Sequence changes in a nanobody against bacterial excinuclease ABC subunit C

The target is excinuclease ABC subunit C from bacteria, possibly a single domain of it: MYYVYLIRSDAHAAQRYVGFTTDLKKRLAAHNAGKSLHTAKYRPWSLVSYHAFADKRRAQEFEHYLKSGSGKAFANKRFW
The starting binder is a nanobody, numbered here sequentially from its first residue: QVQLQESGGGLEQAGDSLRLSCAASGLTSSRYNGGWFRQAPGKEREFVAYISRFGGSIYYTNSVKGRFTISRDNAKNTVYLQMNSLKPEDTAVYYCARRVFYSGGGGGIGPIYWGQGTQVTVSS

A model of the two together, with the target as the first chain:
Amino acid sequence: MYYVYLIRSDAHAAQRYVGFTTDLKKRLAAHNAGKSLHTAKYRPWSLVSYHAFADKRRAQEFEHYLKSGSGKAFANKRFW
Amino acid sequence: QVQLQESGGGLEQAGDSLRLSCAASGLTSSRYNGGWFRQAPGKEREFVAYISRFGGSIYYTNSVKGRFTISRDNAKNTVYLQMNSLKPEDTAVYYCARRVFYSGGGGGIGPIYWGQGTQVTVSS
Repeated sequence: MYYVYLIRSDAHAAQRYVGFTTDLKKRLAAHNAGKSLHTAKYRPWSLVSYHAFADKRRAQEFEHYLKSGSGKAFANKRFW
Repeated sequence: QVQLQESGGGLEQAGDSLRLSCAASGLTSSRYNGGWFRQAPGKEREFVAYISRFGGSIYYTNSVKGRFTISRDNAKNTVYLQMNSLKPEDTAVYYCARRVFYSGGGGGIGPIYWGQGTQVTVSS
């Protein structure tokens, strides 16, 4: 399975991150251990939502969409 | 009403130890991530220590690693911060926090609660 996940900083509520992974628990642990440059500063992170796909391409398309202008507006209304 | 109350702060000498406690009232669920944060005058609140609800995963900011230990006691509904080898740089107001999760799925994020803060002052 391929996952697109949304995480939010516990201490910095405006800090949000959209990512892609095949192992959600391992990836969230890596963020909170400070192993990712983009997220280390705003630890700790909590999982808001995740979306599982059987098809890698569909997952990557959804990640790209959520990072686009229209996808951000959608996510602000539906997920965050 | 959910309330978090820190206790155990005070004035210490460099090299001393201190134990902070964060007791919750109005919240009986063990489904939470617990954390300690600190804020020195004129600075942003910074992450100190964190304990997740999954498997007890524990993380520290680098400056306290090896000196501070976070733990939780579910029977007492309390999260602790053991602070050893205190330094003047540890001087701050310390806040506890809990990110609660609703039962069920992995996306059941709930509110975050903050304590009022307890002062820790370390003199050289």
All structures and outcomes described below are computed, not measured: they are predictions from a structure model, and each effect on binding is best read as a reasonable guess.

1. The first variant carried Y50H in CDR2 and I109L in CDR3, and the calculation rated the pair as harmless, about level with the starting design, which remained the current lead. Binder residue 50 rested against the target's Pro44 as Tyr and as His, and residue 109 stayed against Val48. Each substitution probably kept enough of the original character, aromatic at 50 and greasy at 109.

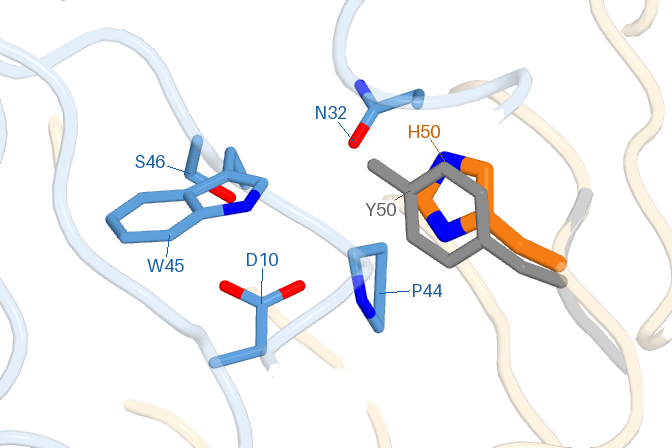
Y50H near target residues Asp10, Asn32, Pro44, Trp45 and Ser46, with the old side chain in gray, the new one in orange and the target in blue. Throughout, dashed lines are the polar contacts of just the one model drawn; the discussion ignores those that don't recur across predictions.

2. Next came S103L, G107S and I112L, all in CDR3, a combination strongly disfavored by the calculation against the current lead, which was kept. Before the change, Ser103 had no lasting contact, Gly107 lightly touched the target's Val48, and Ile112 lay against Asp10. Afterward the model could not settle on a reliable placement. Bulk added at 103 and 107 may have been poorly tolerated, but the three effects cannot be separated.

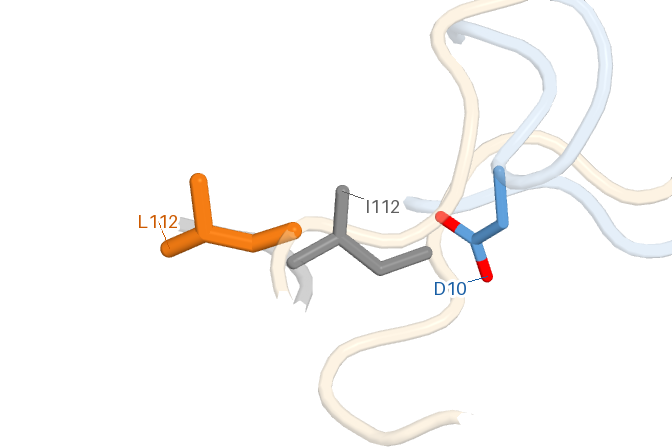
I112L beside the target's Asp10, with the variant laid onto the earlier design's pose.

3. The substitutions R99P, G106P and G107F, also in CDR3, were together predicted to be very harmful, and the current lead stayed. Arg99 had formed a salt bridge with the target's Asp10, although it also sat near the like-charged Arg8. Gly106 had lightly touched Leu47 and Tyr50. The variant had no dependable pose. Proline carries no charge to answer Asp10, which is one likely contributor.

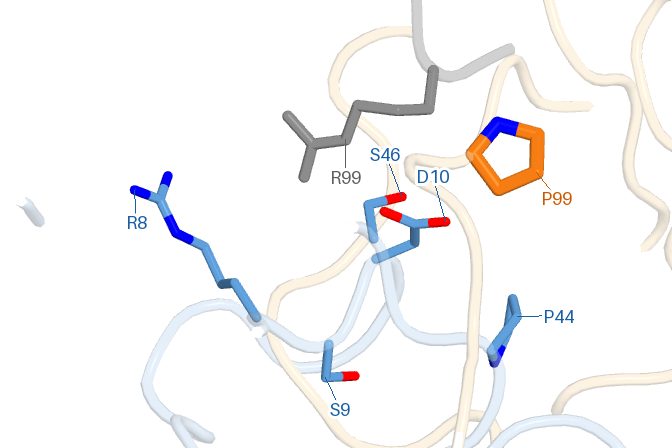
R99P near target residues Arg8, Ser9, Asp10, Pro44 and Ser46, with the variant laid onto the earlier design's pose.

4. G55A in CDR2 and F101Y in CDR3 were favored by the calculation, and both were carried into a new current lead. Gly55 had made no steady contact, whereas Ala55 rested on the target's Lys25. Phe101 had only grazed Ser46 and Leu47; Tyr101 lay against Leu47 and hydrogen-bonded to its backbone. The added hydroxyl plausibly helped, though the share owed to each substitution is unknown.

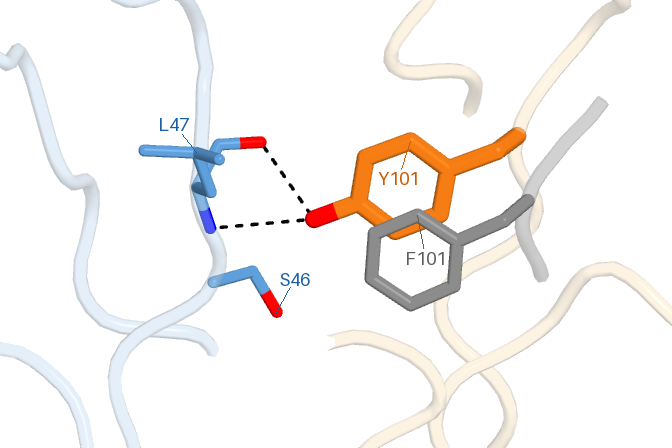
F101Y beside the target's Ser46 and Leu47.

5. Three CDR2 substitutions followed, S52L, S57N and Y59I, and this variant was strongly favored by the calculation, so all three joined the current lead. Leu52 reached the target's Asn32, where Ser52 had touched nothing steadily, and Asn57 brushed Ala29. Residue 59 kept Asn32 but exchanged Ala29 for Pro44. Tyr50 lost a hydrogen bond to Ser46, and Ala55 its contact with Lys25. The larger greasy surface at 52 may have outweighed those losses.

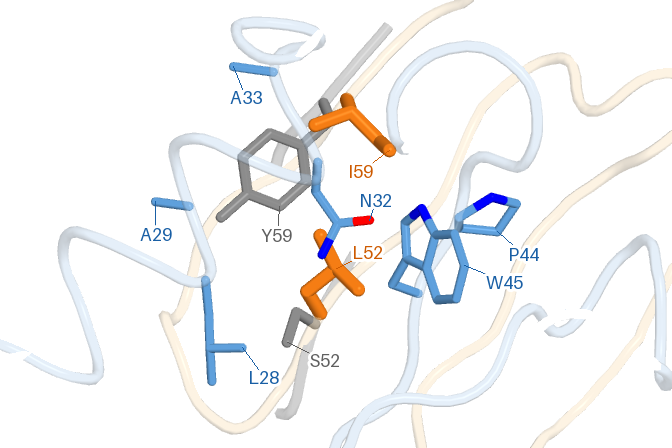
Y59I and S52L near target residues Leu28, Ala29, Asn32, Ala33, Pro44 and Trp45.

6. Y50I, I109L and I112R were strongly disfavored as a set, leaving the current lead in place. By this stage Tyr50 was hydrogen-bonded to the target's Asp10 and also lay against Pro44, Ile109 met Val48, and Ile112 met Asp10. None of these contacts could be modelled with confidence in the variant. Isoleucine has no polar group with which to replace the tyrosine's hydrogen bond, a plausible part of the harm.

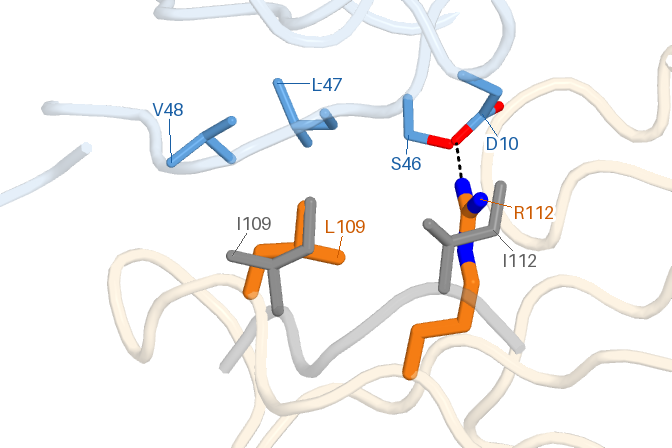
I109L and I112R near target residues Asp10, Ser46, Leu47 and Val48.

7. With Y50R and F54L in CDR2 and I109V in CDR3, the variant was predicted to be very harmful, and the current lead was unchanged. Phe54 had been surrounded by the target's Leu24, Lys25, Leu28, Leu47 and Tyr50, and no trustworthy pose survived its replacement alongside the other two. Neither Arg50 nor Leu54 supplies the aromatic ring that was lost, which may matter at both sites.

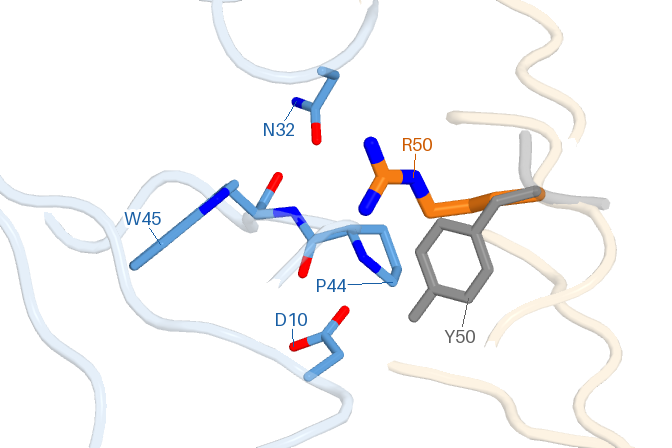
Y50R near target residues Asp10, Asn32, Pro44 and Trp45, with the variant laid onto the earlier design's pose.

8. L52F and F54Y in CDR2, combined with Y101I in CDR3, were disfavored by the calculation, and the current lead held. Phe52 kept the target's Asn32 and added Pro44, but Tyr54 lost the whole greasy neighborhood that Phe54 had occupied. Ile101 lost both its packing on Leu47 and the hydrogen bond to that residue's backbone. Isoleucine cannot make that side-chain bond, which probably explains part of the decline.

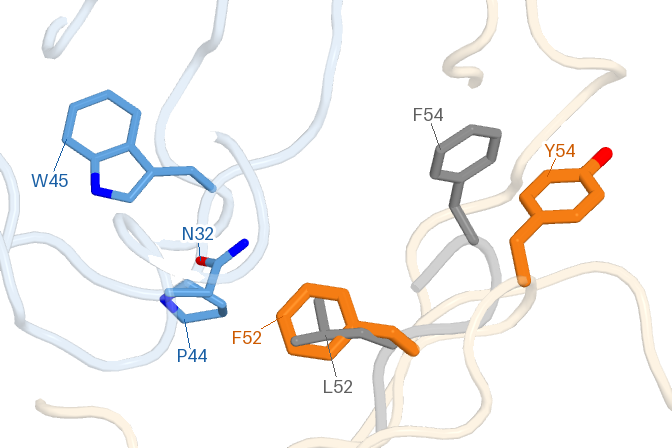
F54Y and L52F near target residues Asn32, Pro44 and Trp45, with the old binder laid onto the new pose.

9. The pair N33P in CDR1 and N57R in CDR2 was strongly disfavored, and the current lead was retained. Asn33 had hydrogen-bonded to the target's Ser46; Pro33 touched nothing steadily, nor did Arg57. Tyr50 and Phe54 also lost some of their contacts. New ones, from the backbone of the binder's Arg45 to His12 and from Trp114 to Ala11, did not compensate. The loss of a polar side chain at 33 is a likely factor.

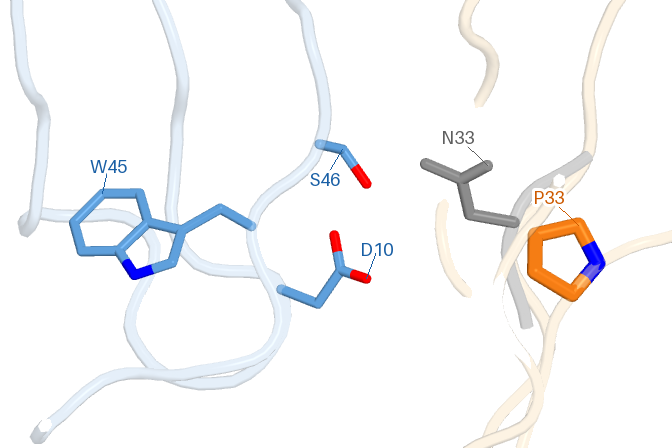
N33P near target residues Asp10, Trp45 and Ser46.

10. R53W in CDR2 and I112L in CDR3 were predicted to be helpful together, and both entered the new current lead. The direct contacts do not explain why: residue 53 had no steady partner before or after, and residue 112 lay against the target's Asp10 either way. Elsewhere, Phe37 gained Asp10, Ala55 regained Lys25, and Asn57 settled on Ala29. Arg99 kept its salt bridge but no longer sat close to Arg8, which may have eased a charge repulsion.

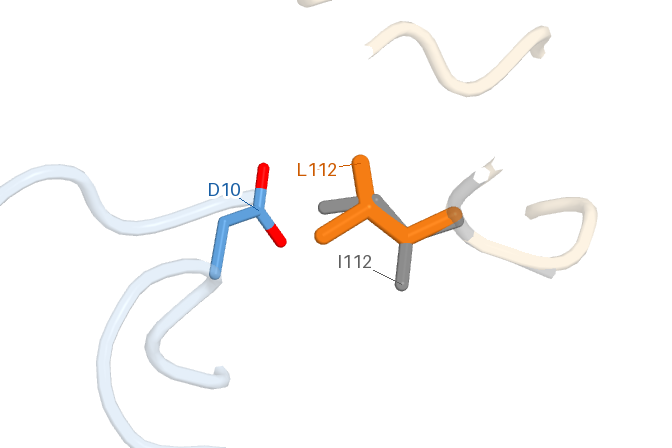
I112L beside the target's Asp10.

11. R99K and L112R, both in CDR3, made a variant that was strongly disfavored, so the current lead stood. Lys99 preserved the salt bridge with the target's Asp10 and added contact with Ser46, but Arg112 lost its hold on Asp10. Framework residue Phe37 let go of Asp10 and Pro44, and Ala55 of Lys25. Since the charge at 99 was conserved, replacing greasy Leu112 with a charged side chain is the likelier problem, though this was not isolated.

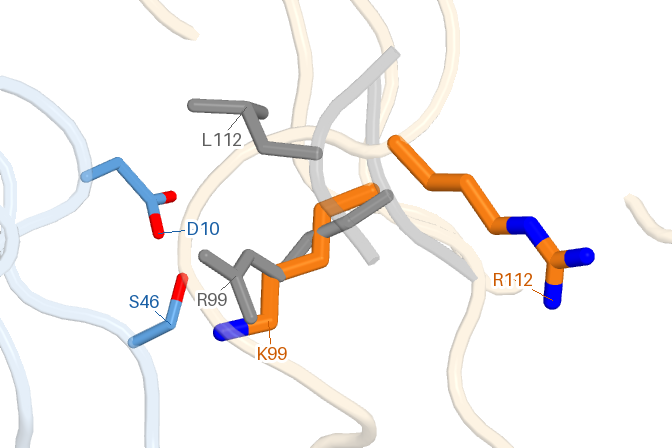
R99K and L112R near target residues Asp10 and Ser46.

12. Three CDR2 substitutions, Y50M, F54L and I59K, were predicted to be very harmful, and the current lead did not change. Tyr50 had served the target's Asp10 and Pro44, Phe54 its greasy patch, and Ile59 Asn32 and Pro44. The model lost confidence in the whole arrangement. Two aromatic rings disappeared and a charge replaced a greasy side chain, so several causes are possible.

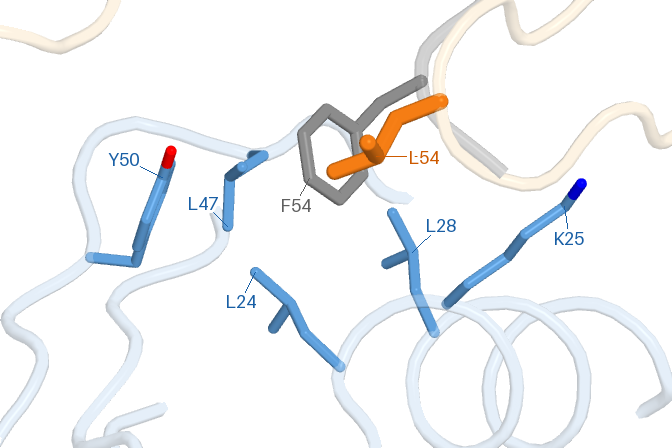
F54L near target residues Leu24, Lys25, Leu28, Leu47 and Tyr50.

13. Y50R, I59Q and L112Y were strongly disfavored in combination, and the current lead remained. The residues replaced had contacted the target's Asp10 and Pro44 (Tyr50), Asn32 and Pro44 (Ile59), and Asp10 (Leu112). No reliable pose emerged for their successors. Glutamine is polar where Ile59 was greasy, a reasonable but unproven contributor.

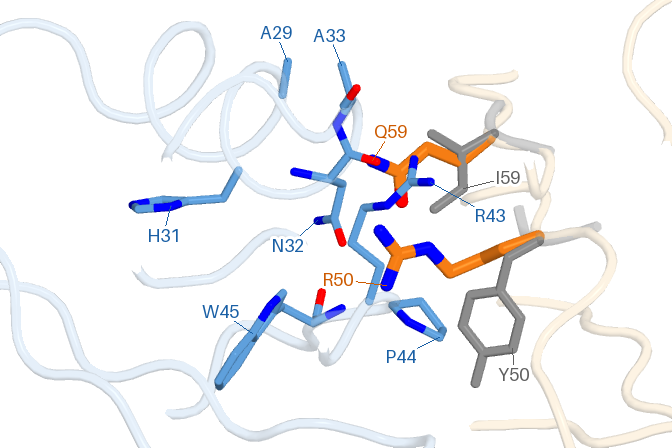
Y50R and I59Q near target residues Ala29, His31, Asn32, Ala33, Arg43, Pro44 and Trp45, with the variant laid onto the earlier design's pose.

14. The variant with I59Y, which restored the starting residue in CDR2, and Y101R in CDR3 was strongly disfavored, and the current lead was kept. Ile59 had lain against the target's Asn32 and Pro44, while Tyr101 had packed on Leu47 and bonded to its backbone. Neither set of contacts was confidently modelled afterward. Putting a charged side chain against Leu47 probably did not help.

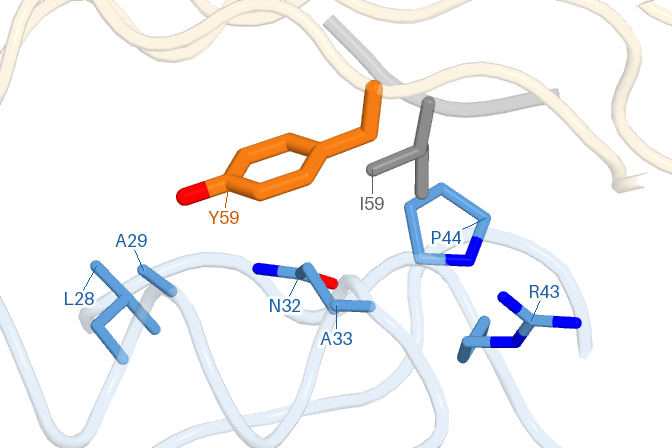
I59Y near target residues Leu28, Ala29, Asn32, Ala33, Arg43 and Pro44.

15. N33D in CDR1, F54Y in CDR2 and R99F in CDR3 were together predicted to be very harmful, so the current lead persisted. They replaced the hydrogen bond to the target's Ser46, the ring among Leu24, Lys25, Leu28, Leu47 and Tyr50, and the salt bridge with Asp10. The variant's pose was unreliable. Phenylalanine cannot pair with Asp10's charge, which may account for some of the loss.

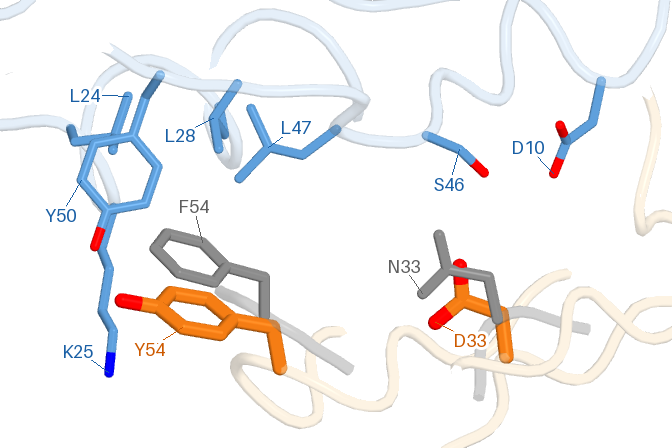
F54Y and N33D near target residues Asp10, Leu24, Lys25, Leu28, Ser46, Leu47 and Tyr50, with the variant laid onto the earlier design's pose.

16. Tyrosine was placed at three sites by L52Y, N57Y and L112Y, a set that was strongly disfavored; the current lead stayed. Tyr52 left the target's Asn32 for Leu28 and a hydrogen bond to the backbone of Leu47. Tyr57 still met Ala29, and Tyr112 still met Asp10. Only Phe37's contact with Asp10 was lost elsewhere, so the contacts do not account for so large a drop.

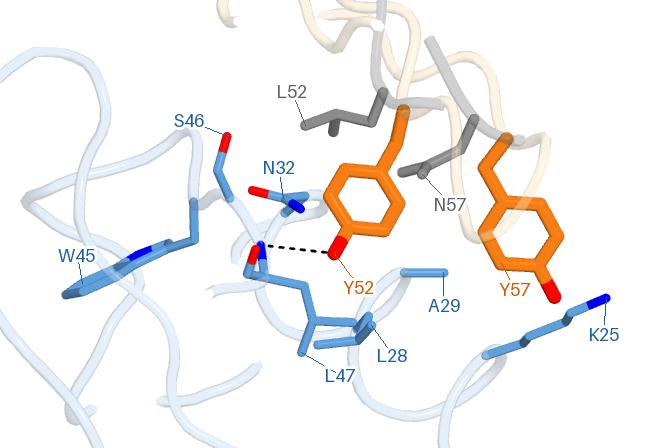
L52Y and N57Y near target residues Lys25, Leu28, Ala29, Asn32, Trp45, Ser46 and Leu47.

17. L52E in CDR2 with L112Y in CDR3 was predicted to be very harmful, and the current lead was not replaced. Glu52 moved from the target's Asn32 to Leu28, probably a poor match for a charged side chain. Tyr112 gained a hydrogen bond to Asp10 and Tyr50 one to Ser46, yet Phe37 lost Asp10 and Ala11, and Ile59 lost Pro44.

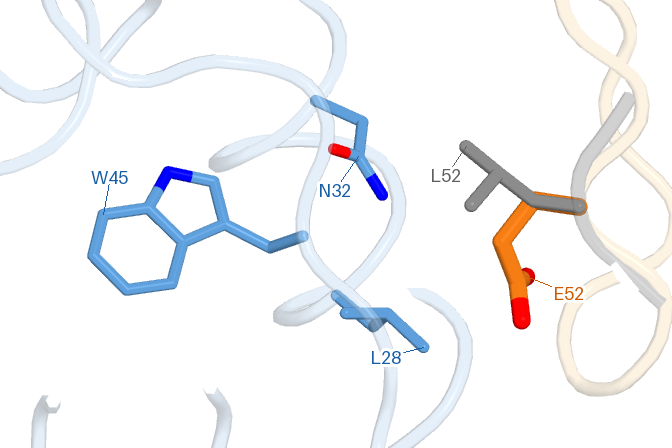
L52E near target residues Leu28, Asn32 and Trp45.

18. N33F in CDR1 and F54D in CDR2 were strongly disfavored as a pair, leaving the current lead as it was. Asn33's hydrogen bond to the target's Ser46 and Phe54's broad packing could no longer be placed with confidence. A charged aspartate is probably badly suited to a patch containing Leu24, Leu28 and Leu47, though the share owed to N33F is unknown.

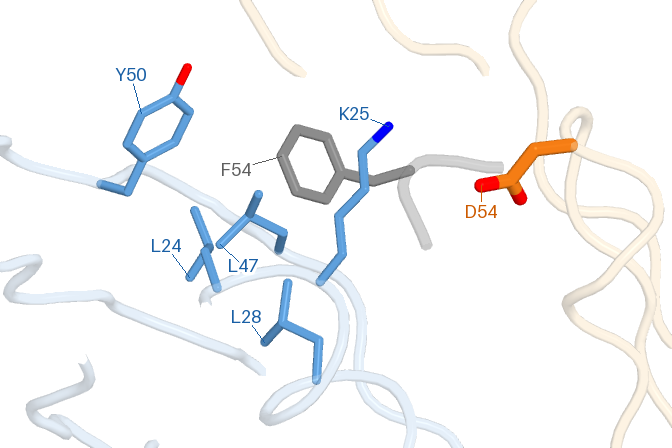
F54D near target residues Leu24, Lys25, Leu28, Leu47 and Tyr50, with the variant laid onto the earlier design's pose.

19. Y50L in CDR2 was joined by R99N and Y101M in CDR3, and the calculation strongly disfavored the result, so the current lead stood. The originals had supplied a hydrogen bond and a salt bridge to the target's Asp10 and a hydrogen bond to the backbone of Leu47. The variant had no dependable pose. None of the replacements carries the charge or hydroxyl it displaced, a likely reason for the harm.

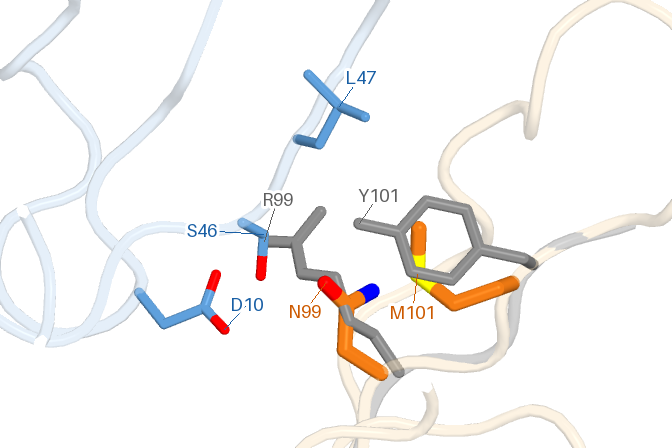
R99N and Y101M near target residues Asp10, Ser46 and Leu47, with the variant laid onto the earlier design's pose.

The best design overall was the variant from trial 10, strongly favored over the start by the calculation and carrying S52L, R53W, G55A, S57N, Y59I, F101Y and I112L: QVQLQESGGGLEQAGDSLRLSCAASGLTSSRYNGGWFRQAPGKEREFVAYILWFAGNIIYTNSVKGRFTISRDNAKNTVYLQMNSLKPEDTAVYYCARRVYYSGGGGGIGPLYWGQGTQVTVSS

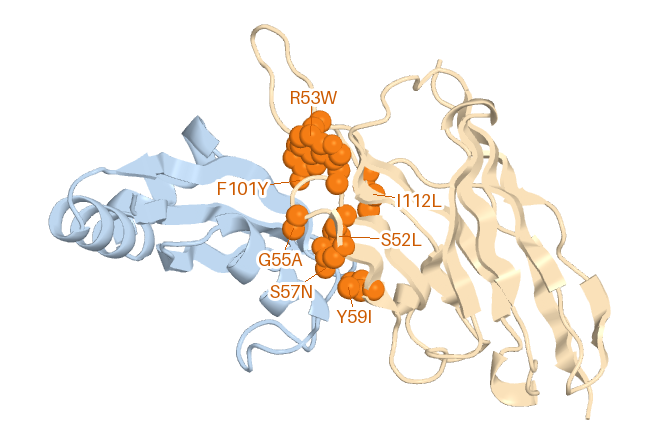
The whole final complex, with the target in pale blue, the binder in pale orange and the side chains that differ from the start as orange spheres.

What the predictions favor is a binder that sets aromatic and greasy side chains against this target's helix and strand surface, with a few well-placed polar groups. Phe54 appears central, filling the patch around Leu24, Lys25, Leu28, Leu47 and Tyr50; every variant that changed it, to Tyr, Leu or Asp, was predicted to be worse. Position 50 seems to want an aromatic ring: His was harmless early on, while Ile, Arg, Met and Leu all came with large predicted losses. Tyr101 suits Leu47 by packing and hydrogen bonding, and no variant with Ile, Arg or Met there was favored.

Asp10 calls for a positive charge at 99, where variants with Pro, Phe and Asn fared badly; Lys kept the salt bridge, but its own effect is unresolved. Asn33, bonded to Ser46, is best left alone. Leu52 and Ile59 arrived together in a favored variant, and no later replacement at either site improved on them. At 112, Ile and Leu both served, whereas variants with Arg or Tyr were disfavored.

The things to avoid are charge in the greasy patch, loss of the ring at 50 or 54, and loss of the polar groups facing Asp10, Ser46 and Leu47. Because every variant combined substitutions, these are leanings rather than isolated effects.